# Substitutions in a nanobody against a Leifsonia TlpA family protein disulfide reductase

Target, a TlpA family protein disulfide reductase from Leifsonia: MPNNKPALFYFFTASCSSCVTGAKSVGAGVAKAGSGVQAVAVDLDPGEPVNIINGFMQDVGNPPLSVVRDDGTLLKRFNVDALGLTMVLDRAGRVVYRGVDPSAAQTAQAIAAAGS

Starting nanobody, numbered sequentially along the chain: QVQLVESGGGLVQAGGSLRLSCAVSGRVSSAADMGWFRQAPGKEREFVATISGITGKTLYADSVKGRFTISRDTAKNMVFLQMNSLKIEDTALYYCAVDLDGKLTSSPRRSVVLYWGQGTQVTVSS

Co-folded model of the target and the binder:
Amino acid sequence: MPNNKPALFYFFTASCSSCVTGAKSVGAGVAKAGSGVQAVAVDLDPGEPVNIINGFMQDVGNPPLSVVRDDGTLLKRFNVDALGLTMVLDRAGRVVYRGVDPSAAQTAQAIAAAGS
Amino acid sequence: QVQLVESGGGLVQAGGSLRLSCAVSGRVSSAADMGWFRQAPGKEREFVATISGITGKTLYADSVKGRFTISRDTAKNMVFLQMNSLKIEDTALYYCAVDLDGKLTSSPRRSVVLYWGQGTQVTVSS
Repeated sequence: MPNNKPALFYFFTASCSSCVTGAKSVGAGVAKAGSGVQAVAVDLDPGEPVNIINGFMQDVGNPPLSVVRDDGTLLKRFNVDALGLTMVLDRAGRVVYRGVDPSAAQTAQAIAAAGS
Repeated sequence: QVQLVESGGGLVQAGGSLRLSCAVSGRVSSAADMGWFRQAPGKEREFVATISGITGKTLYADSVKGRFTISRDTAKNMVFLQMNSLKIEDTALYYCAVDLDGKLTSSPRRSVVLYWGQGTQVTVSS
């Protein structure tokens, strides 16, 4: 639940090659927002080894997202239907953006809209 | 690395049935899409059926809809194609495919990184 900030969720797996480009773009957008967002990268593969996930995060430049491995809870809660899905929630937890592979600008705009 | 081995092909009379299997080795994300493609002699490889890793949603080529069924067994890391009411036009080399980007079911013709097997021959006789 977001407290005092919007939340951003980015859904990926470390074996998804298009997710490399997507994570860089989302990460750049999150970086522009700074401390105005709580951003989480959600790995949808519960069996992915930690060292593989760490390699992925290095490959995408260690963007300012915390990383969690989903046990299926977030996949179900948000009806995740695509890798690269990005969701932005406002301070009340309402979804204000849902899209696949947003640009850095789209990401930053969604975060700004969610914080107003 | 992902490796795929198809099996279950063979010679069958028109109207008959076959079940193709694909054993997938290596680490394959549960979010990966899987599918079947085919290539008849002198033709380009064409989409047959896909199943989404994330949603389980399936997509079929119009030519096989209602006759073919794709399914997967995630625990055994296998994907299947049940082919019923086979026609002579179904004669082809059938390939299993894995798309780690999960885009196959939404855009089966999109240029993505796919892993392919060597194929299994299906021959339908009159």

All structures and changes in binding described here were predicted by computation, and none was measured.

## Variant 1: S106T

Placed in the starting design, S106T seemed inconsequential for predicted binding. Neither serine nor the slightly bulkier threonine at this CDR3 position made lasting contact with the target. The starting design remained the incumbent, the best design so far.

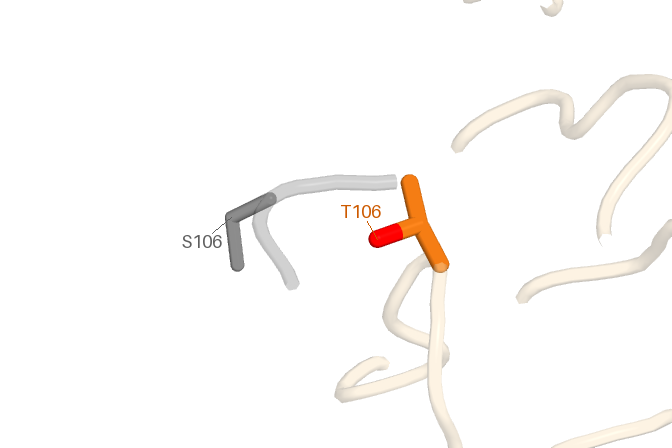
S106T, with the old binder laid onto the new pose, the old side chain gray and the new one orange; target residues, blue in the close-ups, are too distant to appear. Dashes in these pictures mark polar contacts in a single prediction; some don't hold up in repeat predictions, and the text doesn't count them.

## Variant 2: L100V

According to the structural model, L100V decreased binding to the target. Leu100 in CDR3 rested against the target's Ser15, and so did valine. The shorter, β-branched side chain may have covered that loop residue less well, but the contacts did not explain the loss. Leu100 stayed.

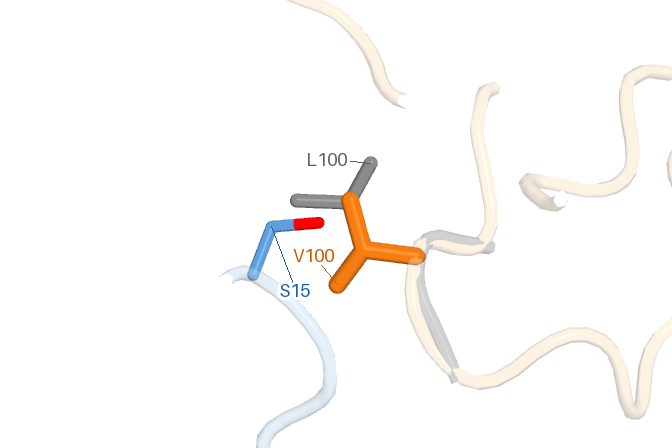
L100V beside the target's Ser15.

## Variant 3: G102A

The predicted consequence of G102A was strengthened binding. Gly102 in CDR3 had only grazed the target's Leu83, whereas alanine settled against it, and the binder's Ala31 lost its own contact with that leucine. The added methyl group probably supplied a small nonpolar partner for Leu83 and may also have steadied the loop. This variant became the incumbent.

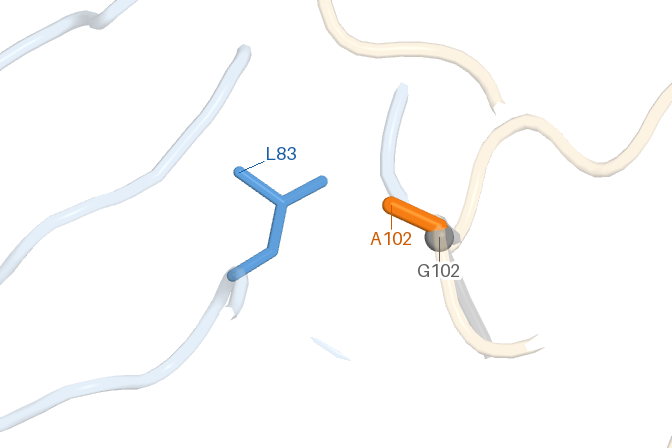
G102A beside the target's Leu83.

## Variant 4: A31R, T105F, R109E and R110A

With A31R, T105F, R109E and R110A together, predicted affinity was higher than the incumbent's. In CDR1, Ala31 had merely brushed the target's Thr13 and Leu83. Arginine lay against Thr13, Leu44, Asp45 and Leu75 and hydrogen-bonded to the Leu44 backbone, while the binder's Ser29 gained a hydrogen bond to Asp45.

Arginine's hydrocarbon stem and charged tip plausibly suited this mixed nonpolar and acidic patch. The three CDR3 positions had no persistent target contact before or after, but the gain could not be assigned to any one substitution. All four were carried forward.

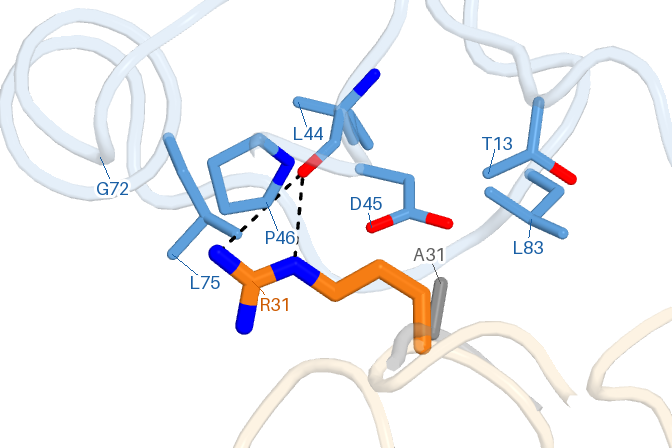
A31R among the target's Thr13, Leu44, Asp45, Leu75 and Leu83.

## Variant 5: S29V

The prediction classed S29V as affinity-reducing. The hydrogen bond from Ser29 to the target's Asp45 disappeared, valine found no stable contact in its place, and the binder's Ile54 lost touch with the target's Ala82. Valine has no hydroxyl to offer a carboxylate, which probably accounted for part of the loss. Ser29 was kept.

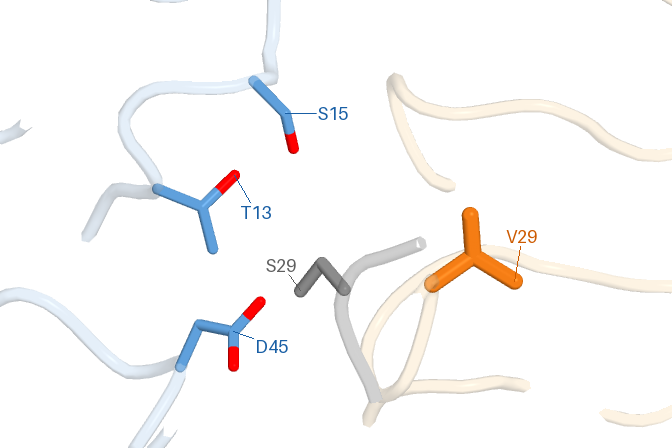
S29V near the target's Thr13, Ser15 and Asp45.

## Variant 6: R31L

With R31L, modelled affinity was lowered relative to the incumbent. Leucine still met the target's Thr13 and Leu44, but gave up arginine's contacts with Asp45 and Leu75 and its hydrogen bond to the Leu44 backbone. A shorter, purely nonpolar side chain apparently served only part of this patch. Arg31 stayed.

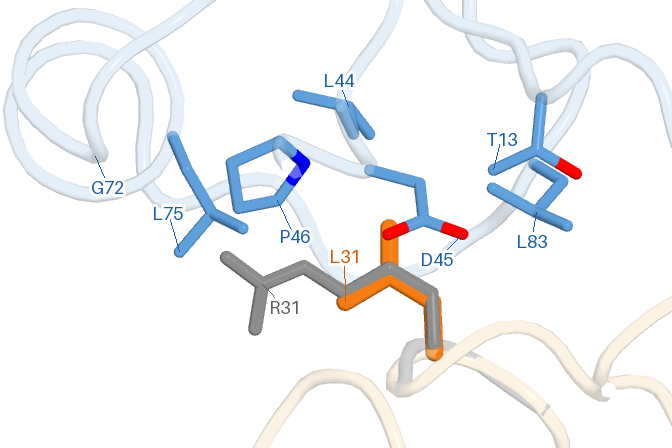
R31L among the target's Thr13, Leu44, Asp45 and Leu75.

## Variant 7: I54N

I54N appeared highly unfavorable to predicted binding. In the incumbent, Ile54 of CDR2 nestled against the target's Leu75 and the loop of Val80, Asp81, Ala82 and Leu83. The variant could not be placed reliably on the target, so asparagine's contacts were unknown. A polar amide is costly to bury and was presumably a poor match for this largely hydrophobic surface. Ile54 was retained.

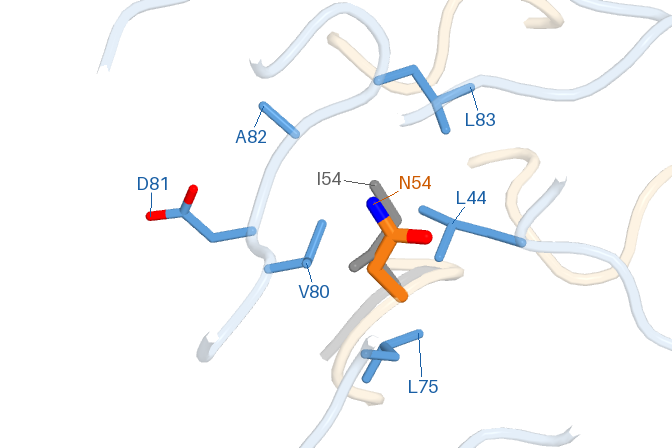
I54N, laid onto the earlier design's pose, with the target's Leu75, Val80, Asp81, Ala82 and Leu83.

## Variant 8: S30V, R31L, D101Q and A102M

In the model, combining S30V, R31L, D101Q and A102M greatly decreased binding. No trustworthy arrangement of the complex emerged. Ser30 had only skimmed the target's Asp45 and Pro46, but Arg31 had held the Leu44 patch and Ala102 had met Leu83. The binder's Asp101 had lain against the target's Cys16 and Ser17, hydrogen-bonding to the Ser17 side chain and the backbone of Ser17 and Ser18.

R31L had already been unfavorable alone. Removing the charge at position 101 or crowding position 102 may have added to the loss, but these effects could not be separated. The incumbent stood.

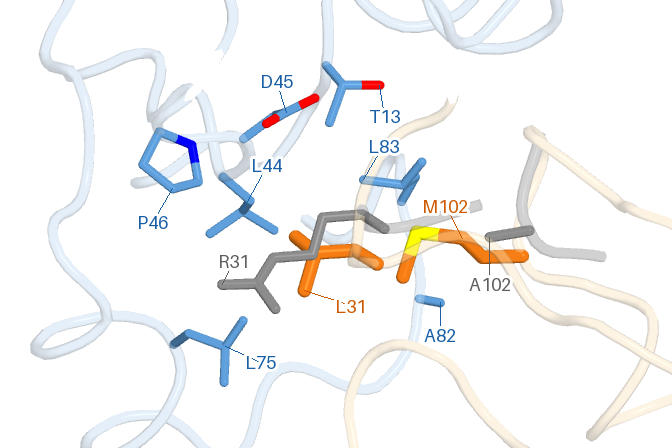
R31L and A102M with the target's Thr13, Leu44, Asp45, Leu75 and Leu83.

## Variant 9: R27K, S29A, I54V and D101G

The computed consequence of R27K, S29A, I54V and D101G was greatly weakened binding. The variant's position on the target was uncertain. In the incumbent, Arg27 of CDR1 formed salt bridges with the target's Asp45 and Glu48 and a hydrogen bond to the Gly47 backbone.

Lysine kept the charge but lacked arginine's broad hydrogen-bonding tip. The other substitutions removed the Ser29 hydroxyl, shortened Ile54 and deleted the binder's carboxylate beside the target's Ser17. Any of them could have contributed, and none was kept.

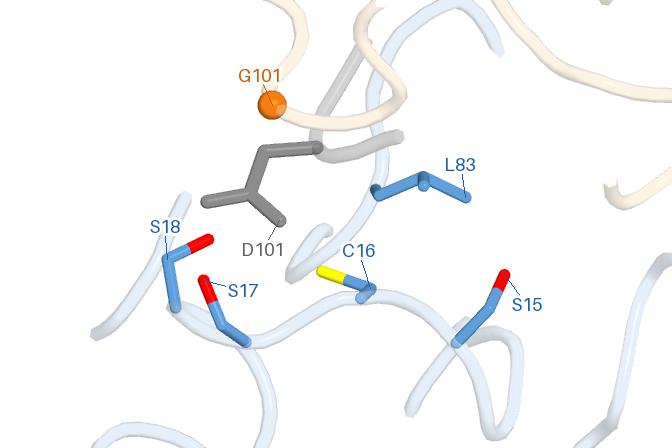
D101G, laid onto the earlier design's pose, near the target's Ser15, Cys16, Ser17 and Ser18.

## Variant 10: D101E

The D101E variant's predicted affinity was lower than the incumbent's. Glutamate lay against the target's Cys16 and Ser18 and hydrogen-bonded to the Ser17 and Ser18 side chains, but lost aspartate's bonds to their backbone. These serines begin a helix, where free backbone NH groups can accommodate a carboxylate. With charge unchanged, the extra methylene probably moved that group out of position. The binder kept Asp101.

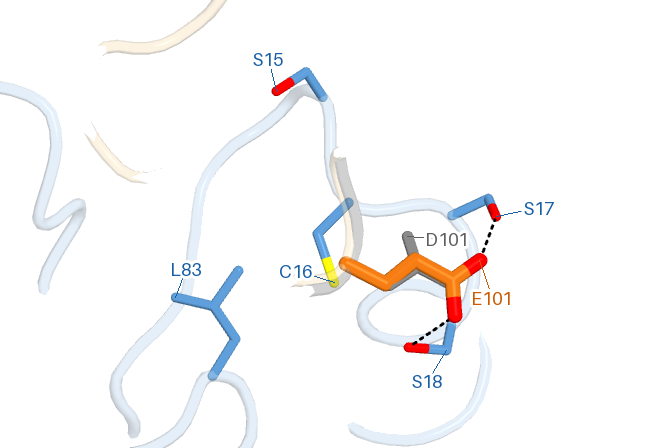
D101E beside the target's Cys16, Ser17 and Ser18.

## Variant 11: R31G

R31G was classed by the prediction as strongly affinity-reducing. Arginine's contacts with the target's Thr13, Leu44, Asp45 and Leu75 vanished, along with its backbone hydrogen bond, leaving only a glancing approach to Leu83. The loss exceeded that with leucine, suggesting that even partial coverage of the patch had value. The incumbent was unchanged.

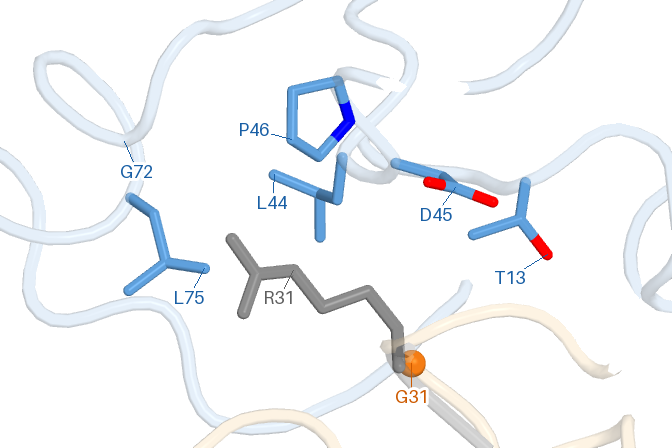
R31G with the target's Thr13, Leu44, Asp45 and Leu75.

## Variant 12: S29Q

With S29Q in place, predicted affinity fell below the incumbent's. Glutamine touched the target's Thr13 and Asp45 and hydrogen-bonded to Thr13, but serine's bond to Asp45 was gone. As with valine, losing that particular bond seemed to matter, and the new contacts did not compensate. Ser29 stayed.

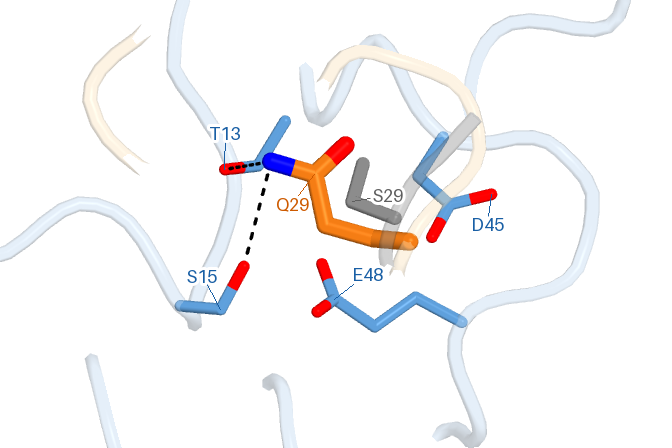
S29Q near the target's Thr13, Ser15, Asp45 and Glu48.

## Variant 13: L114N

Introduced into the incumbent, L114N seemed favorable to predicted binding. Neither leucine nor asparagine at this CDR3 position engaged the target consistently, and elsewhere the binder's Ile54 lost its contact with the target's Ala82. The contacts did not explain the gain, although an indirect effect on loop shape was possible. This variant became the incumbent.

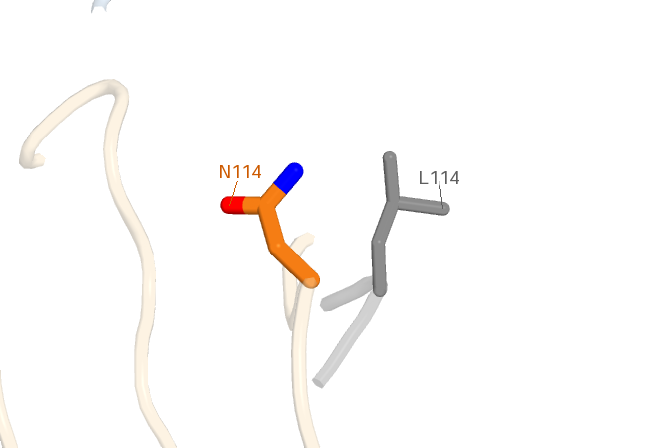
L114N, with no target residue close enough to be drawn.

## Variant 14: R31Q

According to the model, R31Q decreased binding. Glutamine preserved the contacts with the target's Thr13 and Leu44 and even the hydrogen bond to the Leu44 backbone, but no longer met Asp45 or Leu75. The binder's Ser29 lost its bond to Asp45, while Ile54 regained contact with Ala82. The backbone bond was apparently insufficient without arginine's length or charge, and Arg31 was retained.

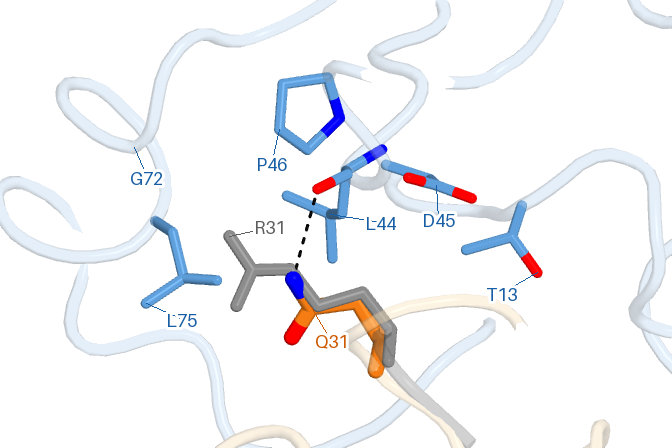
R31Q among the target's Thr13, Leu44, Asp45 and Leu75.

## Variant 15: R27L, S30I, I54Y and A102Q

Together, R27L, S30I, I54Y and A102Q were predicted to weaken binding severely. The model found no dependable placement for this variant. Nonpolar side chains replaced Arg27, which had paired with the target's Asp45 and Glu48, and Ser30, which by now hydrogen-bonded to Asp45. Larger, more polar ones replaced Ile54 and Ala102, both of which had leaned on the target's Leu83. Lost polar bonds and crowding were both plausible causes, and the incumbent stood.

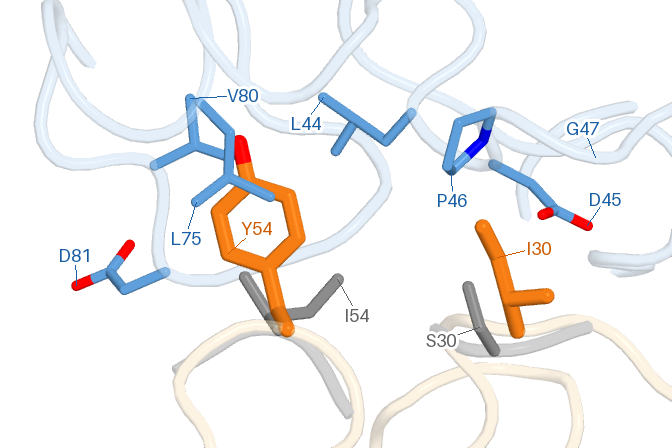
I54Y and S30I, laid onto the earlier design's pose, with the target's Asp45, Pro46, Leu75, Val80 and Asp81.

## Variant 16: R31F, G56N, K57R and A102G

The variant bearing R31F, G56N, K57R and A102G had far lower predicted affinity than the incumbent. Phenylalanine reached the target's Leu44, Asp45 and Leu75 but lost Thr13 and the backbone hydrogen bond. Gly102 again only grazed Leu83, and CDR2 positions 56 and 57 had no sustained target contact before or after.

The binder's Ser30 lost its bond to Asp45, Ile54 traded Val80 for Ala82, and the binder's Asp101 gained contact with Ser18. Earlier variants made positions 31 and 102 the likely sources of the loss, though neither was isolated here. No substitution was kept.

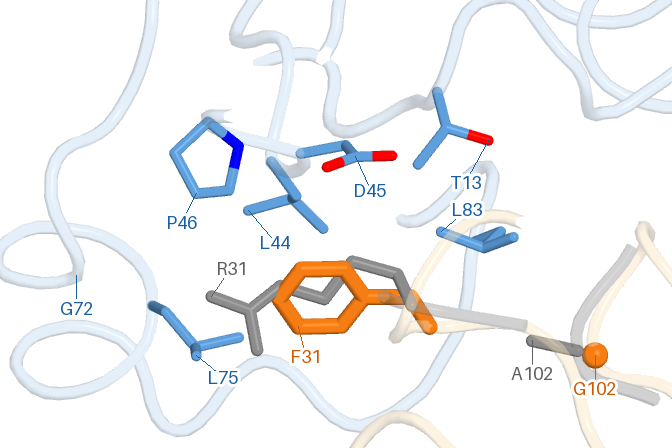
R31F and A102G with the target's Thr13, Leu44, Asp45, Leu75 and Leu83.

## Variant 17: R31S

The prediction placed R31S in the strongly affinity-reducing class. Serine touched only the target's Leu83, leaving arginine's patch vacant. The binder's Ser29 and Ser30 both lost their hydrogen bonds to Asp45, and Ile54 exchanged Val80 for Ala82. Like glycine, serine was probably too small, and the wider changes suggested that Arg31 also helped position its neighbors. The incumbent was retained.

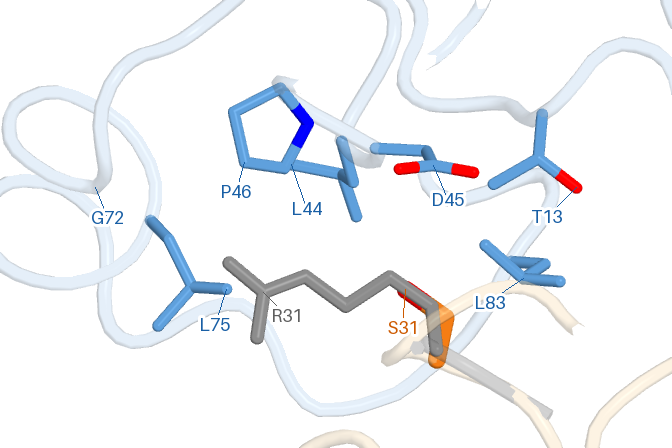
R31S with the target's Thr13, Leu44, Asp45, Leu75 and Leu83.

## The resulting design

The best design overall was variant 13, which carried A31R, G102A, T105F, R109E, R110A and L114N. Its interface was modelled with confidence, and its predicted binding was far better than that of the starting nanobody.

Its sequence: QVQLVESGGGLVQAGGSLRLSCAVSGRVSSRADMGWFRQAPGKEREFVATISGITGKTLYADSVKGRFTISRDTAKNMVFLQMNSLKIEDTALYYCAVDLDAKLFSSPEASVVNYWGQGTQVTVSS

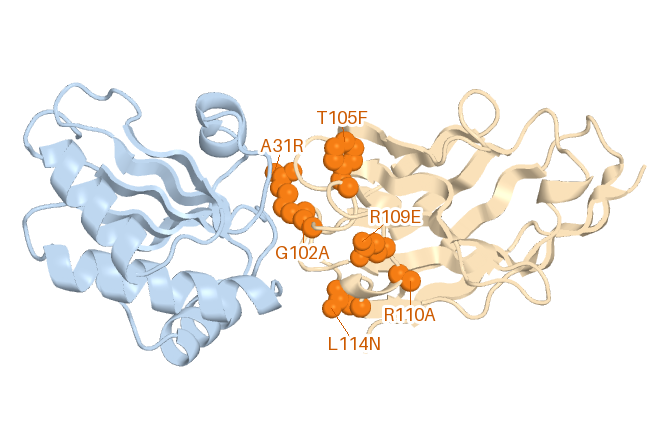
The whole final complex, with the target pale blue, the binder pale orange and side chains that differ from the start as orange spheres.

## What the target wants from a binder

In CDR1, the predictions favored arginine at position 31, long enough to span the target's Thr13, Leu44, Asp45 and Leu75 while hydrogen-bonding to the Leu44 backbone. Leucine and glutamine fell short, and glycine and serine fared much worse. The acidic loop at the target's Asp45 and Glu48 was also served by Arg27 and the hydroxyls of Ser29 and Ser30, although of these only position 29 was varied alone.

The surface around the target's Val80 and Leu83 favored nonpolar partners: isoleucine at position 54 of CDR2 and a small alanine at position 102 of CDR3. At the start of the target's Ser17 helix, the short carboxylate of the binder's Asp101 was preferred to glutamate, and leucine at position 100 was preferred to valine beside Ser15. Two untested contacts completed the interface: Thr55 against the target's Asp81, and a salt bridge from Lys103 to the target's own Asp101.

The predictions argued against shortening Arg31, putting a polar amide at position 54, lengthening the binder's Asp101, or giving up the bond between Ser29 and the target's Asp45. They also favored Asn114, outside the interface, for reasons the contacts did not reveal.